Tuning a nanobody against a Cytophagales response regulatory domain

The surface this nanobody covers is mostly helical, with a little strand and loop alongside, and it mixes charged and polar side chains with hydrophobic ones. It belongs to a response regulatory domain-containing protein from Cytophagales.

The target sequence is: MSSKILIVEDDVVFCKLLTRFLSKNNFEVMDAQNGKDALELMDLNNFGQAILDYRLPDMNGVEILKKLKFKNPETKVLLITRFGDEEVAAEAKSAGADAFIAKPIDPDDLLKIIKSM

The starting nanobody is: QVQLQESGGGLVQAGGSLRLSCAASERTISTYSFGWYRQAPGKEREFVATILTSGSTHYADSVKGRFTISRDNAKNTVYLQMNSLKPEDTAVYYCAADDTEPIPFTIYWGQGTQVTVSS

A model of the two together, with the target as the first chain:
């Protein structure tokens, strides 16, 4: 199984909410609240999918995206953006992001994206 | 900044084997993930294999079961063992490296080594 989901989101409450939601939907989920912790998990685990917030306290999520795609080009990455942030979306698409969702996040929309990636 | 030098390429008959080496200029490669990529004439560079700092590996479907990536951190060297070679494996093979923790993301590339598989 290479189908673990990594969630990288600095808002702890929101991050744990997403983790519980996806776990209840039968996904294996690991989470991190900053880029450094995410990079450590990425060295120890195979992730088939990742959900990355662009804005993290120590780095932007596109740097994590690039490292994930180097480690395994088949990892599918959903980037969380802010409403109207077209430059971030373009940067992430160029770096290989597979999907995007803007805050505020509808969990049912998130789930549909995760299942279709 | 790590410098990478590939070796071990050459001409081999179909069904044969080659072992590529990638020597790194750093004293310690333990924080680096490595990859092998290849580029055939007129084609885009394509992923072949990666090896993470943990030793975990990933392979392109076209080489799975035939190629093995490995690393020897004490010798600062990464290897690609290529078995059951086919003419379609003919390409220039490049070693690539990323230091896992530093940002921004930077890929370091080797110069490449030619592999030619004759029928």
């Amino acid at each position: 199984m290479s189908s673990k989901i990594l969630i990288v989101e600095d808002d702890v409450v929101f991050c744990k909410l997403l983790t519980r939601f996806l776990s209840k939907n039968n996904f294996e989920v690991m989470d991190a609240q900053n880029g450094k912790d995410a990079l450590e998990l990425m060295d120890l685990n195979n992730f088939g999918q990742a959900i990355l917030d662009y804005r993290l306290p120590d780095m932007n999520g596109v740097e994590i995206l690039k490292k994930l795609k180097f480690k395994n080009p088949e990892t599918k990455v959903l980037l969380i953006t802010r409403f109207g942030d077209e430059e971030v979306a373009a940067e992430a698409k160029s770096a290989g992001a597979d999907a995007f969702i803007a805050k505020p996040i509808d969990p049912d929309d998130l789930l549909k994206i995760i299942k279709s990636m | 900044q790590v410098q990478l030098q590939e070796s071990g390429g050459g001409l081999v008959q179909a069904g044969g084997s080659l072992r590529l080496s990638c020597a790194a200029s750093e004293r310690t490669i333990s924080t680096y993930s490595f990859g092998w990529y290849r580029q055939a004439p007129g084609k885009e560079r394509e992923f072949v294999a990666t090896i993470l700092t943990s030793g975990s590996t990933h392979y392109a479907d076209s080489v799975k079961g035939r190629f093995t990536i490995s690393r020897d951190n004490a010798k600062n060297t990464v290897y690609l063992q290529m078995n059951s070679l086919k003419p379609e494996d003919t390409a220039v093979y490049y070693c690539a490296a990323d230091d896992t923790e530093p940002i921004p993301f930077t890929i370091y590339w080797g110069q490449g080594t030619q592999v030619t598989v004759s029928s």

All structures and binding effects here come from computation, not measurement. Residues are numbered sequentially along each chain rather than by an antibody scheme.

At the start, the binder's CDR3 loop lies across target residues M59, E63, K66, K67 and F70, while CDR2 meets D43, N46, K71 and N72. The binder's S33, in CDR1, reaches target F70 and K71, and its framework residue F47 rests on target P73. Each mutant is made from the best design so far and compared with it.

After H58N, in CDR2, how well does this binder bind?

Result: Better than before, by prediction, and the mutation is carried forward. The histidine hydrogen bonds to target N46 and rests against N72. Asparagine keeps the N46 bond and adds bonds to N72 and the backbone of K71. Its compact amide, both donor and acceptor, seems to suit this polar patch. Elsewhere, binder Y37 gains contact with target F70 as binder S33 loses it.

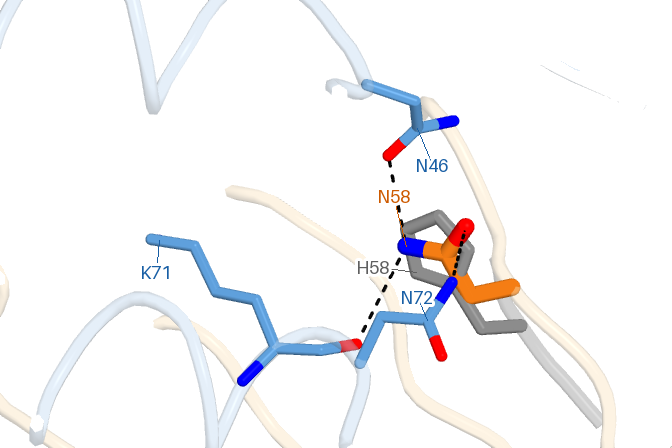
H58N with target N46, K71 and N72, showing the old side chain in gray, the new one in orange and the target's residues in blue. Only one of the repeated predictions is pictured each time, with dashes for its possible hydrogen bonds; only those that persist from model to model count as bonds in the text.

If P104D were adopted in CDR3, would it be worth keeping?

Result: No, predicted binding declines sharply. The proline only grazes target E63, and the aspartate only grazes K67. Nearby, however, binder T100 and P102 lose their backbone hydrogen bonds to target K67. Proline restricts the backbone, so it may be holding the loop in shape for its neighbors.

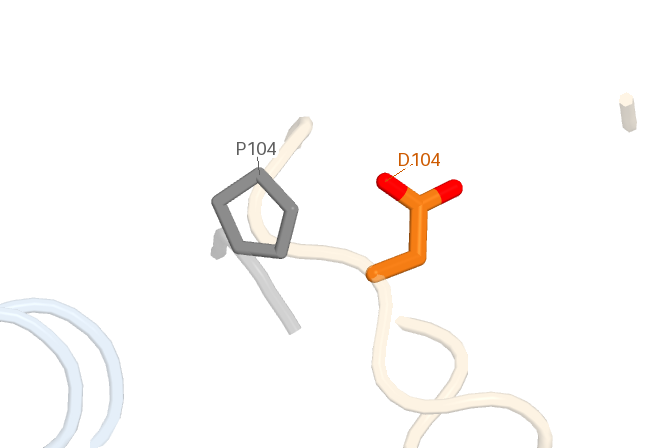
P104D, with the old binder laid onto the new pose.

Would F105W, also in CDR3, make the binder worse or better?

Result: Far worse, as modelled. The phenylalanine lies against target K66, K67 and F70, and its backbone hydrogen bonds to E63. Tryptophan touches E63 and K67 but gives up K66, F70 and that bond. The larger ring probably cannot settle into the same space.

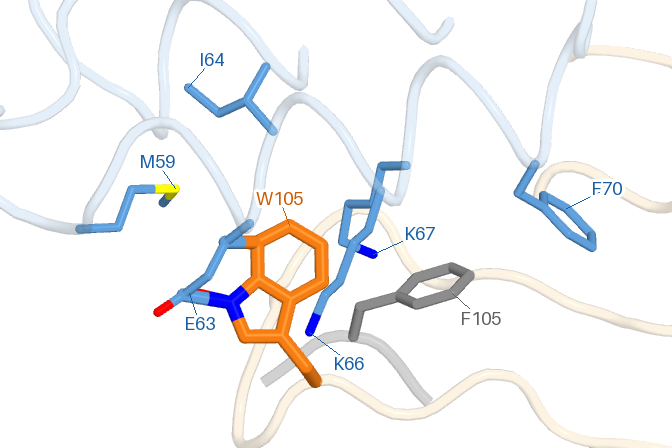
F105W with target M59, E63, K66, K67 and F70.

How does the binder fare after T57F/F105E?

Result: It is expected to bind much less well. In CDR2, position 57 loses its backbone hydrogen bond to target N46. Glutamate at 105 merely brushes target K66, abandoning the ring's contacts. A charged group is a plausible misfit there, but either mutation could be responsible.

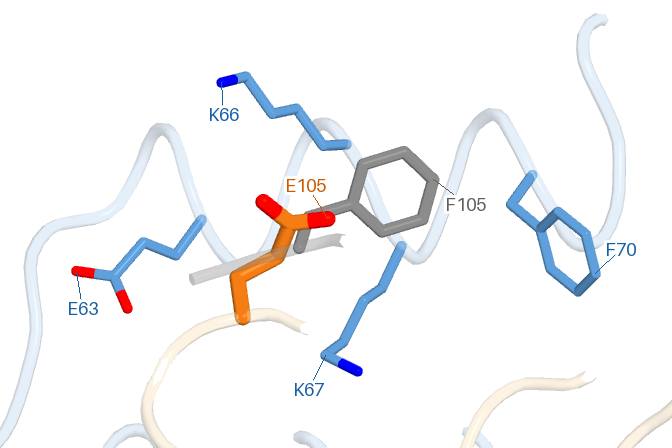
F105E with target E63, K66, K67 and F70.

Would S56I, in CDR2, be worth keeping?

Result: Yes, computed binding improves, and it joins H58N in the best design so far. The serine hardly reaches target L44 and N46, whereas isoleucine sits snugly against L44, N45 and N46. The added packing appears to outweigh the loss of binder T57's backbone hydrogen bond to target N46.

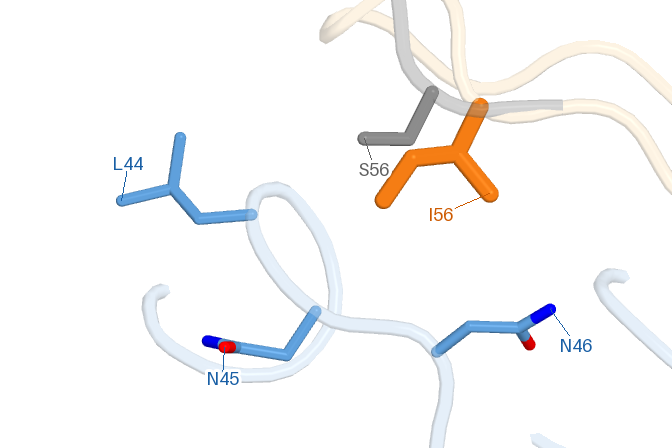
S56I with target L44, N45 and N46.

With I56 in place, would P104D make binding worse or better?

Result: Far worse again in the prediction. As before, a faint contact with target E63 gives way to a faint one with K67. This time binder F105 shifts, losing target K66 and its backbone bond to E63. The disruption differs, but again suggests that the proline organizes CDR3.

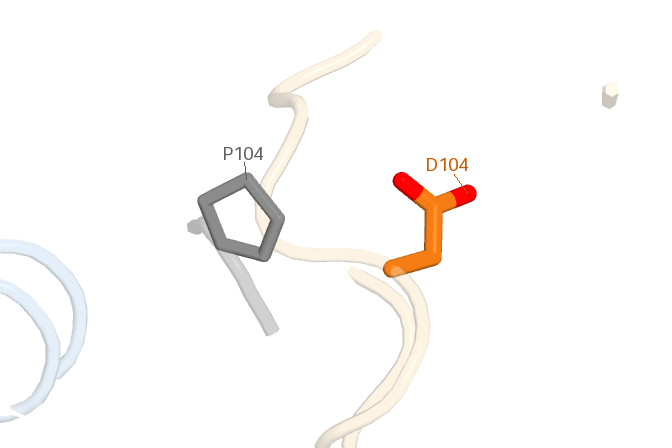
P104D in the design carrying I56, with the old binder superimposed on the new pose.

After F34T/F105V, how well does the nanobody bind?

Result: Much less well, the prediction says. Binder F34, in CDR1, only skims target F70, and threonine makes no lasting contact. Valine at 105 meets target E63, K66 and K67, but loses F70 and the backbone bond to E63. It may be too short, though the change at 34 could also matter.

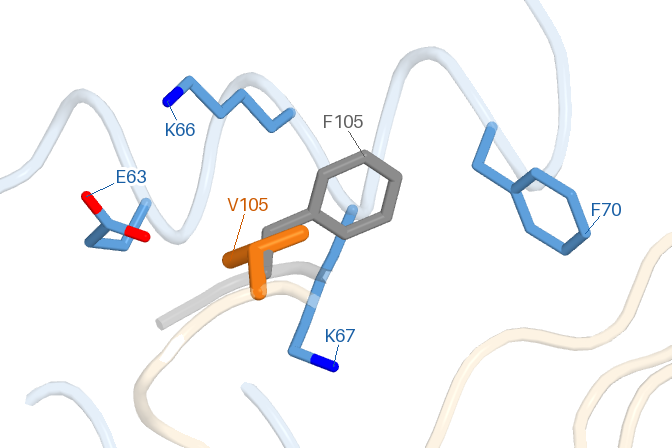
F105V with target E63, K66, K67 and F70.

If I103L were adopted in CDR3, would it earn its place?

Result: No, modelled binding declines. Both side chains rest on target M59 and E63, while binder T100 loses its packing against target D43 in the mutant. The contacts at 103 do not explain the decline, although the different branching could subtly shift the loop.

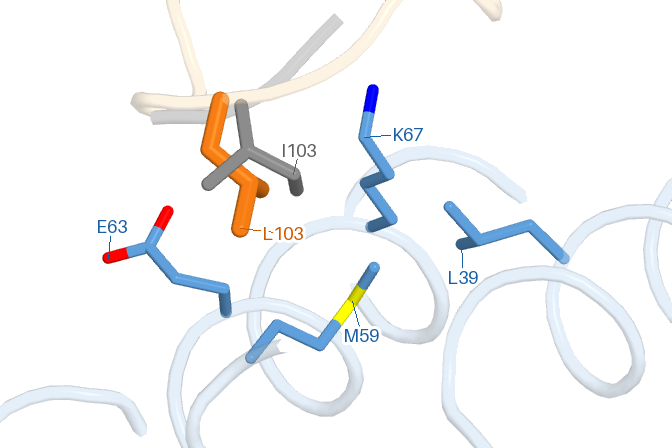
I103L with target L39, M59, E63 and K67.

Would T53R, in CDR2, hurt binding or help it?

Result: It is predicted to hurt. The threonine scarcely meets target D43, while arginine lies against it and forms a salt bridge. That looks favorable and leaves the outcome unexplained. One possibility is that the bridge does not repay the cost of taking water from the charges and immobilizing a long side chain.

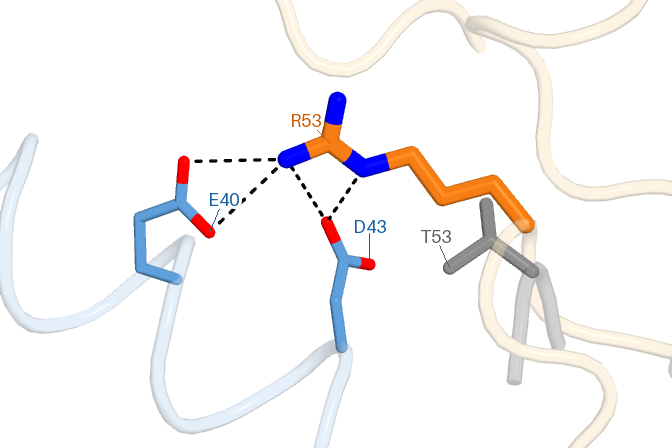
T53R with target E40 and D43.

How well does the binder hold on after L52Q, in CDR2?

Result: Less well than before, as computed. The leucine leans on target K71. Glutamine keeps that contact, hydrogen bonds to K71 and reaches D43, but binder N58 loses its bond to the target K71 backbone and binder S54 loses contact with target L44. The new interactions may come at the expense of better ones nearby.

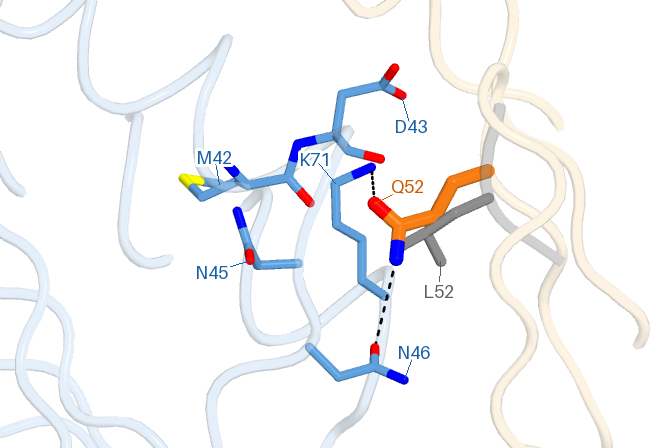
L52Q with target M42, D43, N45, N46 and K71.

Would A97E, at the base of CDR3, be worth adopting?

Result: No, predicted binding falls steeply. Alanine and glutamate both make only glancing contact with target F70, so direct contacts say little. Binder S33 and T100 lose their packing on target F70 and D43, respectively, which may mean that a larger, charged residue unsettles the loops.

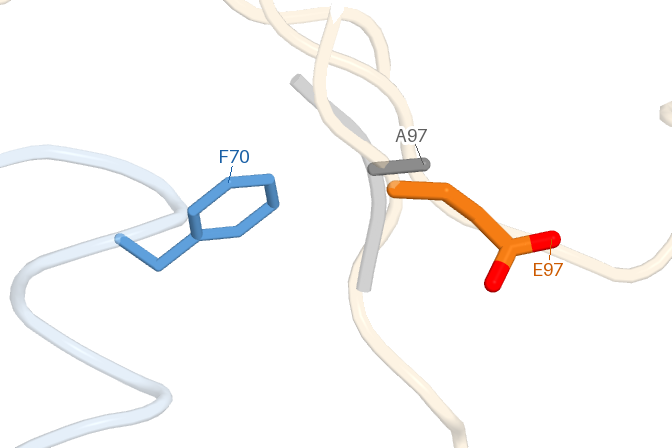
A97E with target F70.

Would T50N/N58Q make this a worse binder or a better one?

Result: Far worse by prediction, and the mutant cannot be placed reliably on the target. Beforehand, both CDR2 residues hydrogen bond to the backbone of target K71, and binder N58 also bonds to target N46 and N72. Longer side chains might spoil that geometry, but there are no trustworthy new contacts to check, and neither mutation can be singled out.

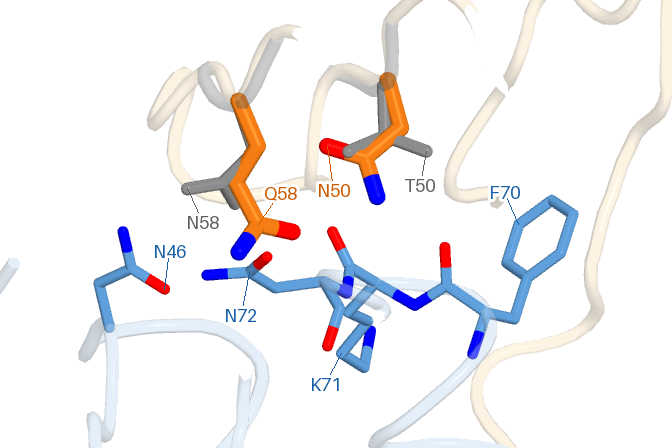
T50N/N58Q laid onto the earlier design's pose, with target N46, F70, K71 and N72.

After A96Y/I103K, both in CDR3, where does binding stand?

Result: It is expected to be much weaker. Tyrosine at 96 touches target F70, as alanine does. Lysine at 103 all but loses the isoleucine's contact with target M59 and E63, and forms no salt bridge with that glutamate. Lost packing at 103, extra bulk at 96 or both could be to blame.

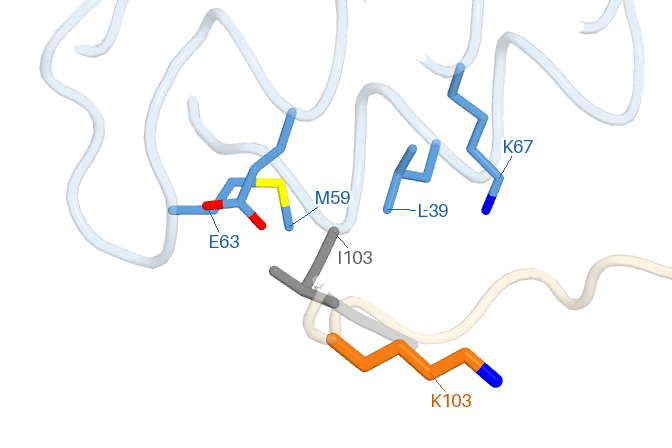
I103K with target L39, M59, E63 and K67.

If S33I were adopted in CDR1, would it be worth keeping?

Result: No, computed binding declines. The serine touches target F70 and hydrogen bonds to K71. Isoleucine contacts both but has no hydroxyl to make that bond, and binder N58 also loses its bond to the target K71 backbone. A small polar group seems more useful here than extra hydrophobic surface.

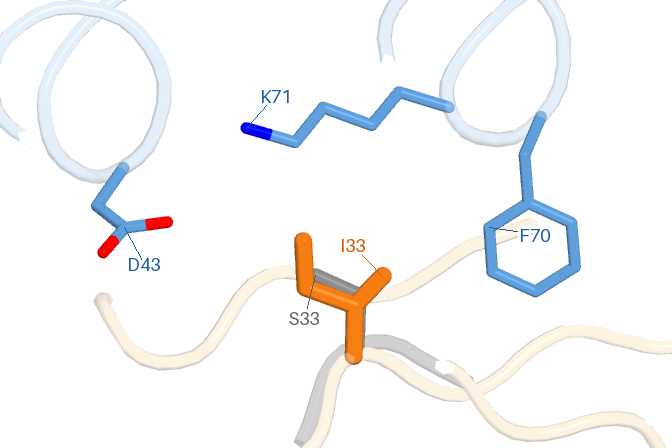
S33I with target D43, F70 and K71.

Would F34R/D98I weaken binding or strengthen it?

Result: It is predicted to weaken it greatly, with no dependable bound arrangement emerging. Binder D98, in CDR3, forms a salt bridge with target K67 and contacts F70, while binder F34 is marginal to the interface. Isoleucine cannot make that bridge, and arginine at 34 might disturb the nanobody's fold, but the two effects cannot be separated.

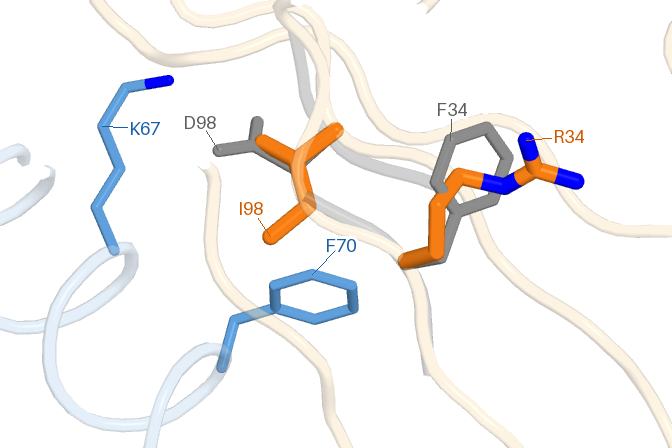
F34R/D98I laid onto the earlier design's pose, with target K67 and F70.

After I103E, how well does this binder bind?

Result: Far less well, as modelled. In place of isoleucine's packing against target M59 and E63, a negative charge now sits close to the negative E63. Binder F105 also loses target F70 and its backbone bond to E63. Charge repulsion probably displaces this part of CDR3.

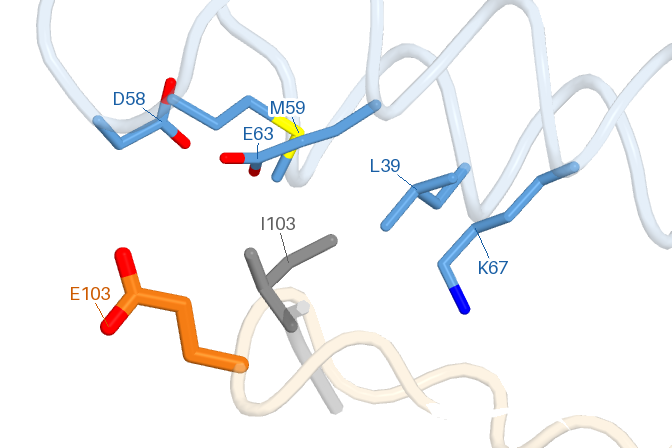
I103E with target L39, D58, M59, E63 and K67.

Would A96F/F105Q be worth carrying forward?

Result: No, predicted binding drops a long way. Position 96 still touches target F70, but glutamine at 105 retains only target K67, losing K66, F70 and the backbone bond to E63. This resembles the other replacements of binder F105, although the bulkier residue at 96 may contribute.

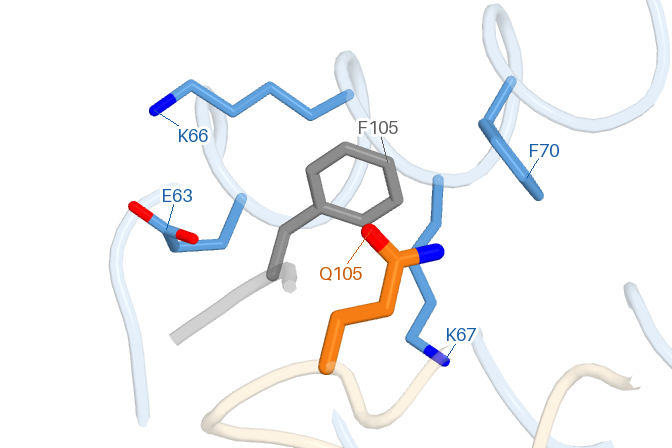
F105Q with target E63, K66, K67 and F70.

Would S33T/P102K make the binder worse or better?

Result: Better in the prediction, and both mutations join the best design so far. Threonine at 33 preserves the serine's contact with target F70 and its hydrogen bond to K71. Lysine at 102, in CDR3, preserves the proline's backbone bond to target K67. These unchanged contacts do not explain the gain, and neither mutation can be credited alone.

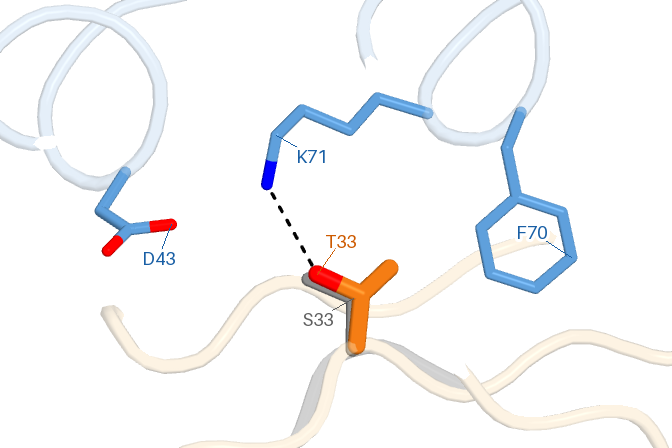
S33T with target D43, F70 and K71.

How well does the nanobody bind after L52Y?

Result: About as well as before, as computed, so the leucine stays. Tyrosine maintains the contact with target K71 and adds a hydrogen bond to N46. That bond may do little more than replace one with water.

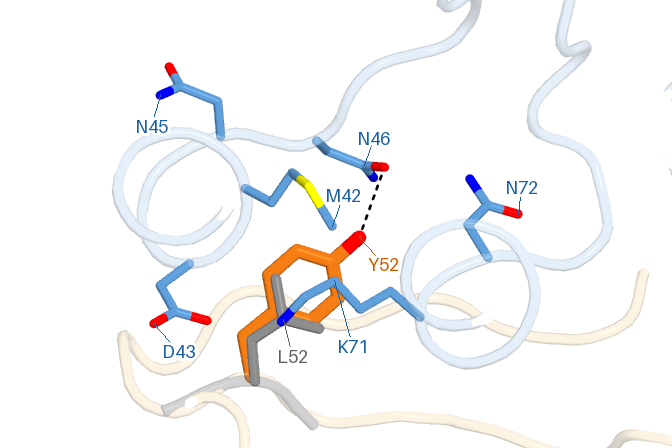
L52Y with target M42, D43, N45, N46, K71 and N72.

The best design overall carries S33T/S56I/H58N/P102K. It is predicted to bind far better than the starting nanobody, and its interface is modelled with confidence.

Its sequence is: QVQLQESGGGLVQAGGSLRLSCAASERTISTYTFGWYRQAPGKEREFVATILTSGITNYADSVKGRFTISRDNAKNTVYLQMNSLKPEDTAVYYCAADDTEKIPFTIYWGQGTQVTVSS

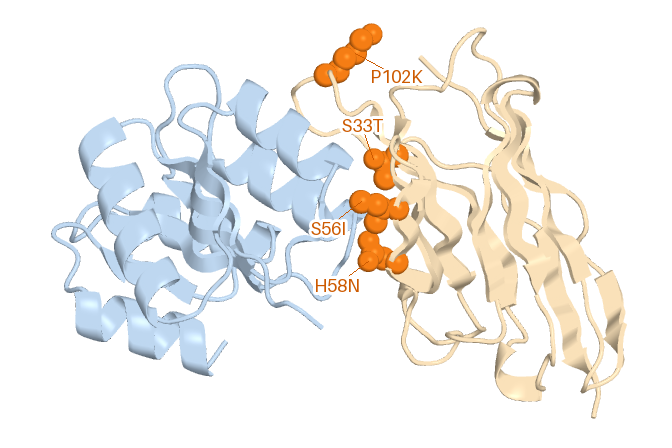
The whole final complex, with the target in pale blue, the binder in pale orange and the side chains that differ from the start as orange spheres.

So what does this target want from a binder? Around target M59, E63, K66, K67 and F70, the predictions favor closely fitting hydrophobic side chains in CDR3: isoleucine at 103 and phenylalanine at 105, where even leucine and tryptophan, respectively, fall short. They also favor keeping binder P104 and A97, probably for loop shape. Binder A96 and D98, the salt bridge partner of target K67, look worth preserving too, though they are changed only in double mutants.

Along target L44 to N46, K71 and N72, the predictions favor a hydrophobic residue such as isoleucine at binder position 56, the short amide of asparagine at 58, and a small hydroxyl-bearing side chain at 33. Binder T50 adds a hydrogen bond to the target backbone, and position 52 accepts leucine or tyrosine.

The predictions argue against acidic residues at binder positions 97, 103 and 104, arginine at 53 and glutamine at 52. On this surface, they favor a new hydrogen bond or salt bridge only in some places, so each has to be judged alongside what happens to the surrounding contacts.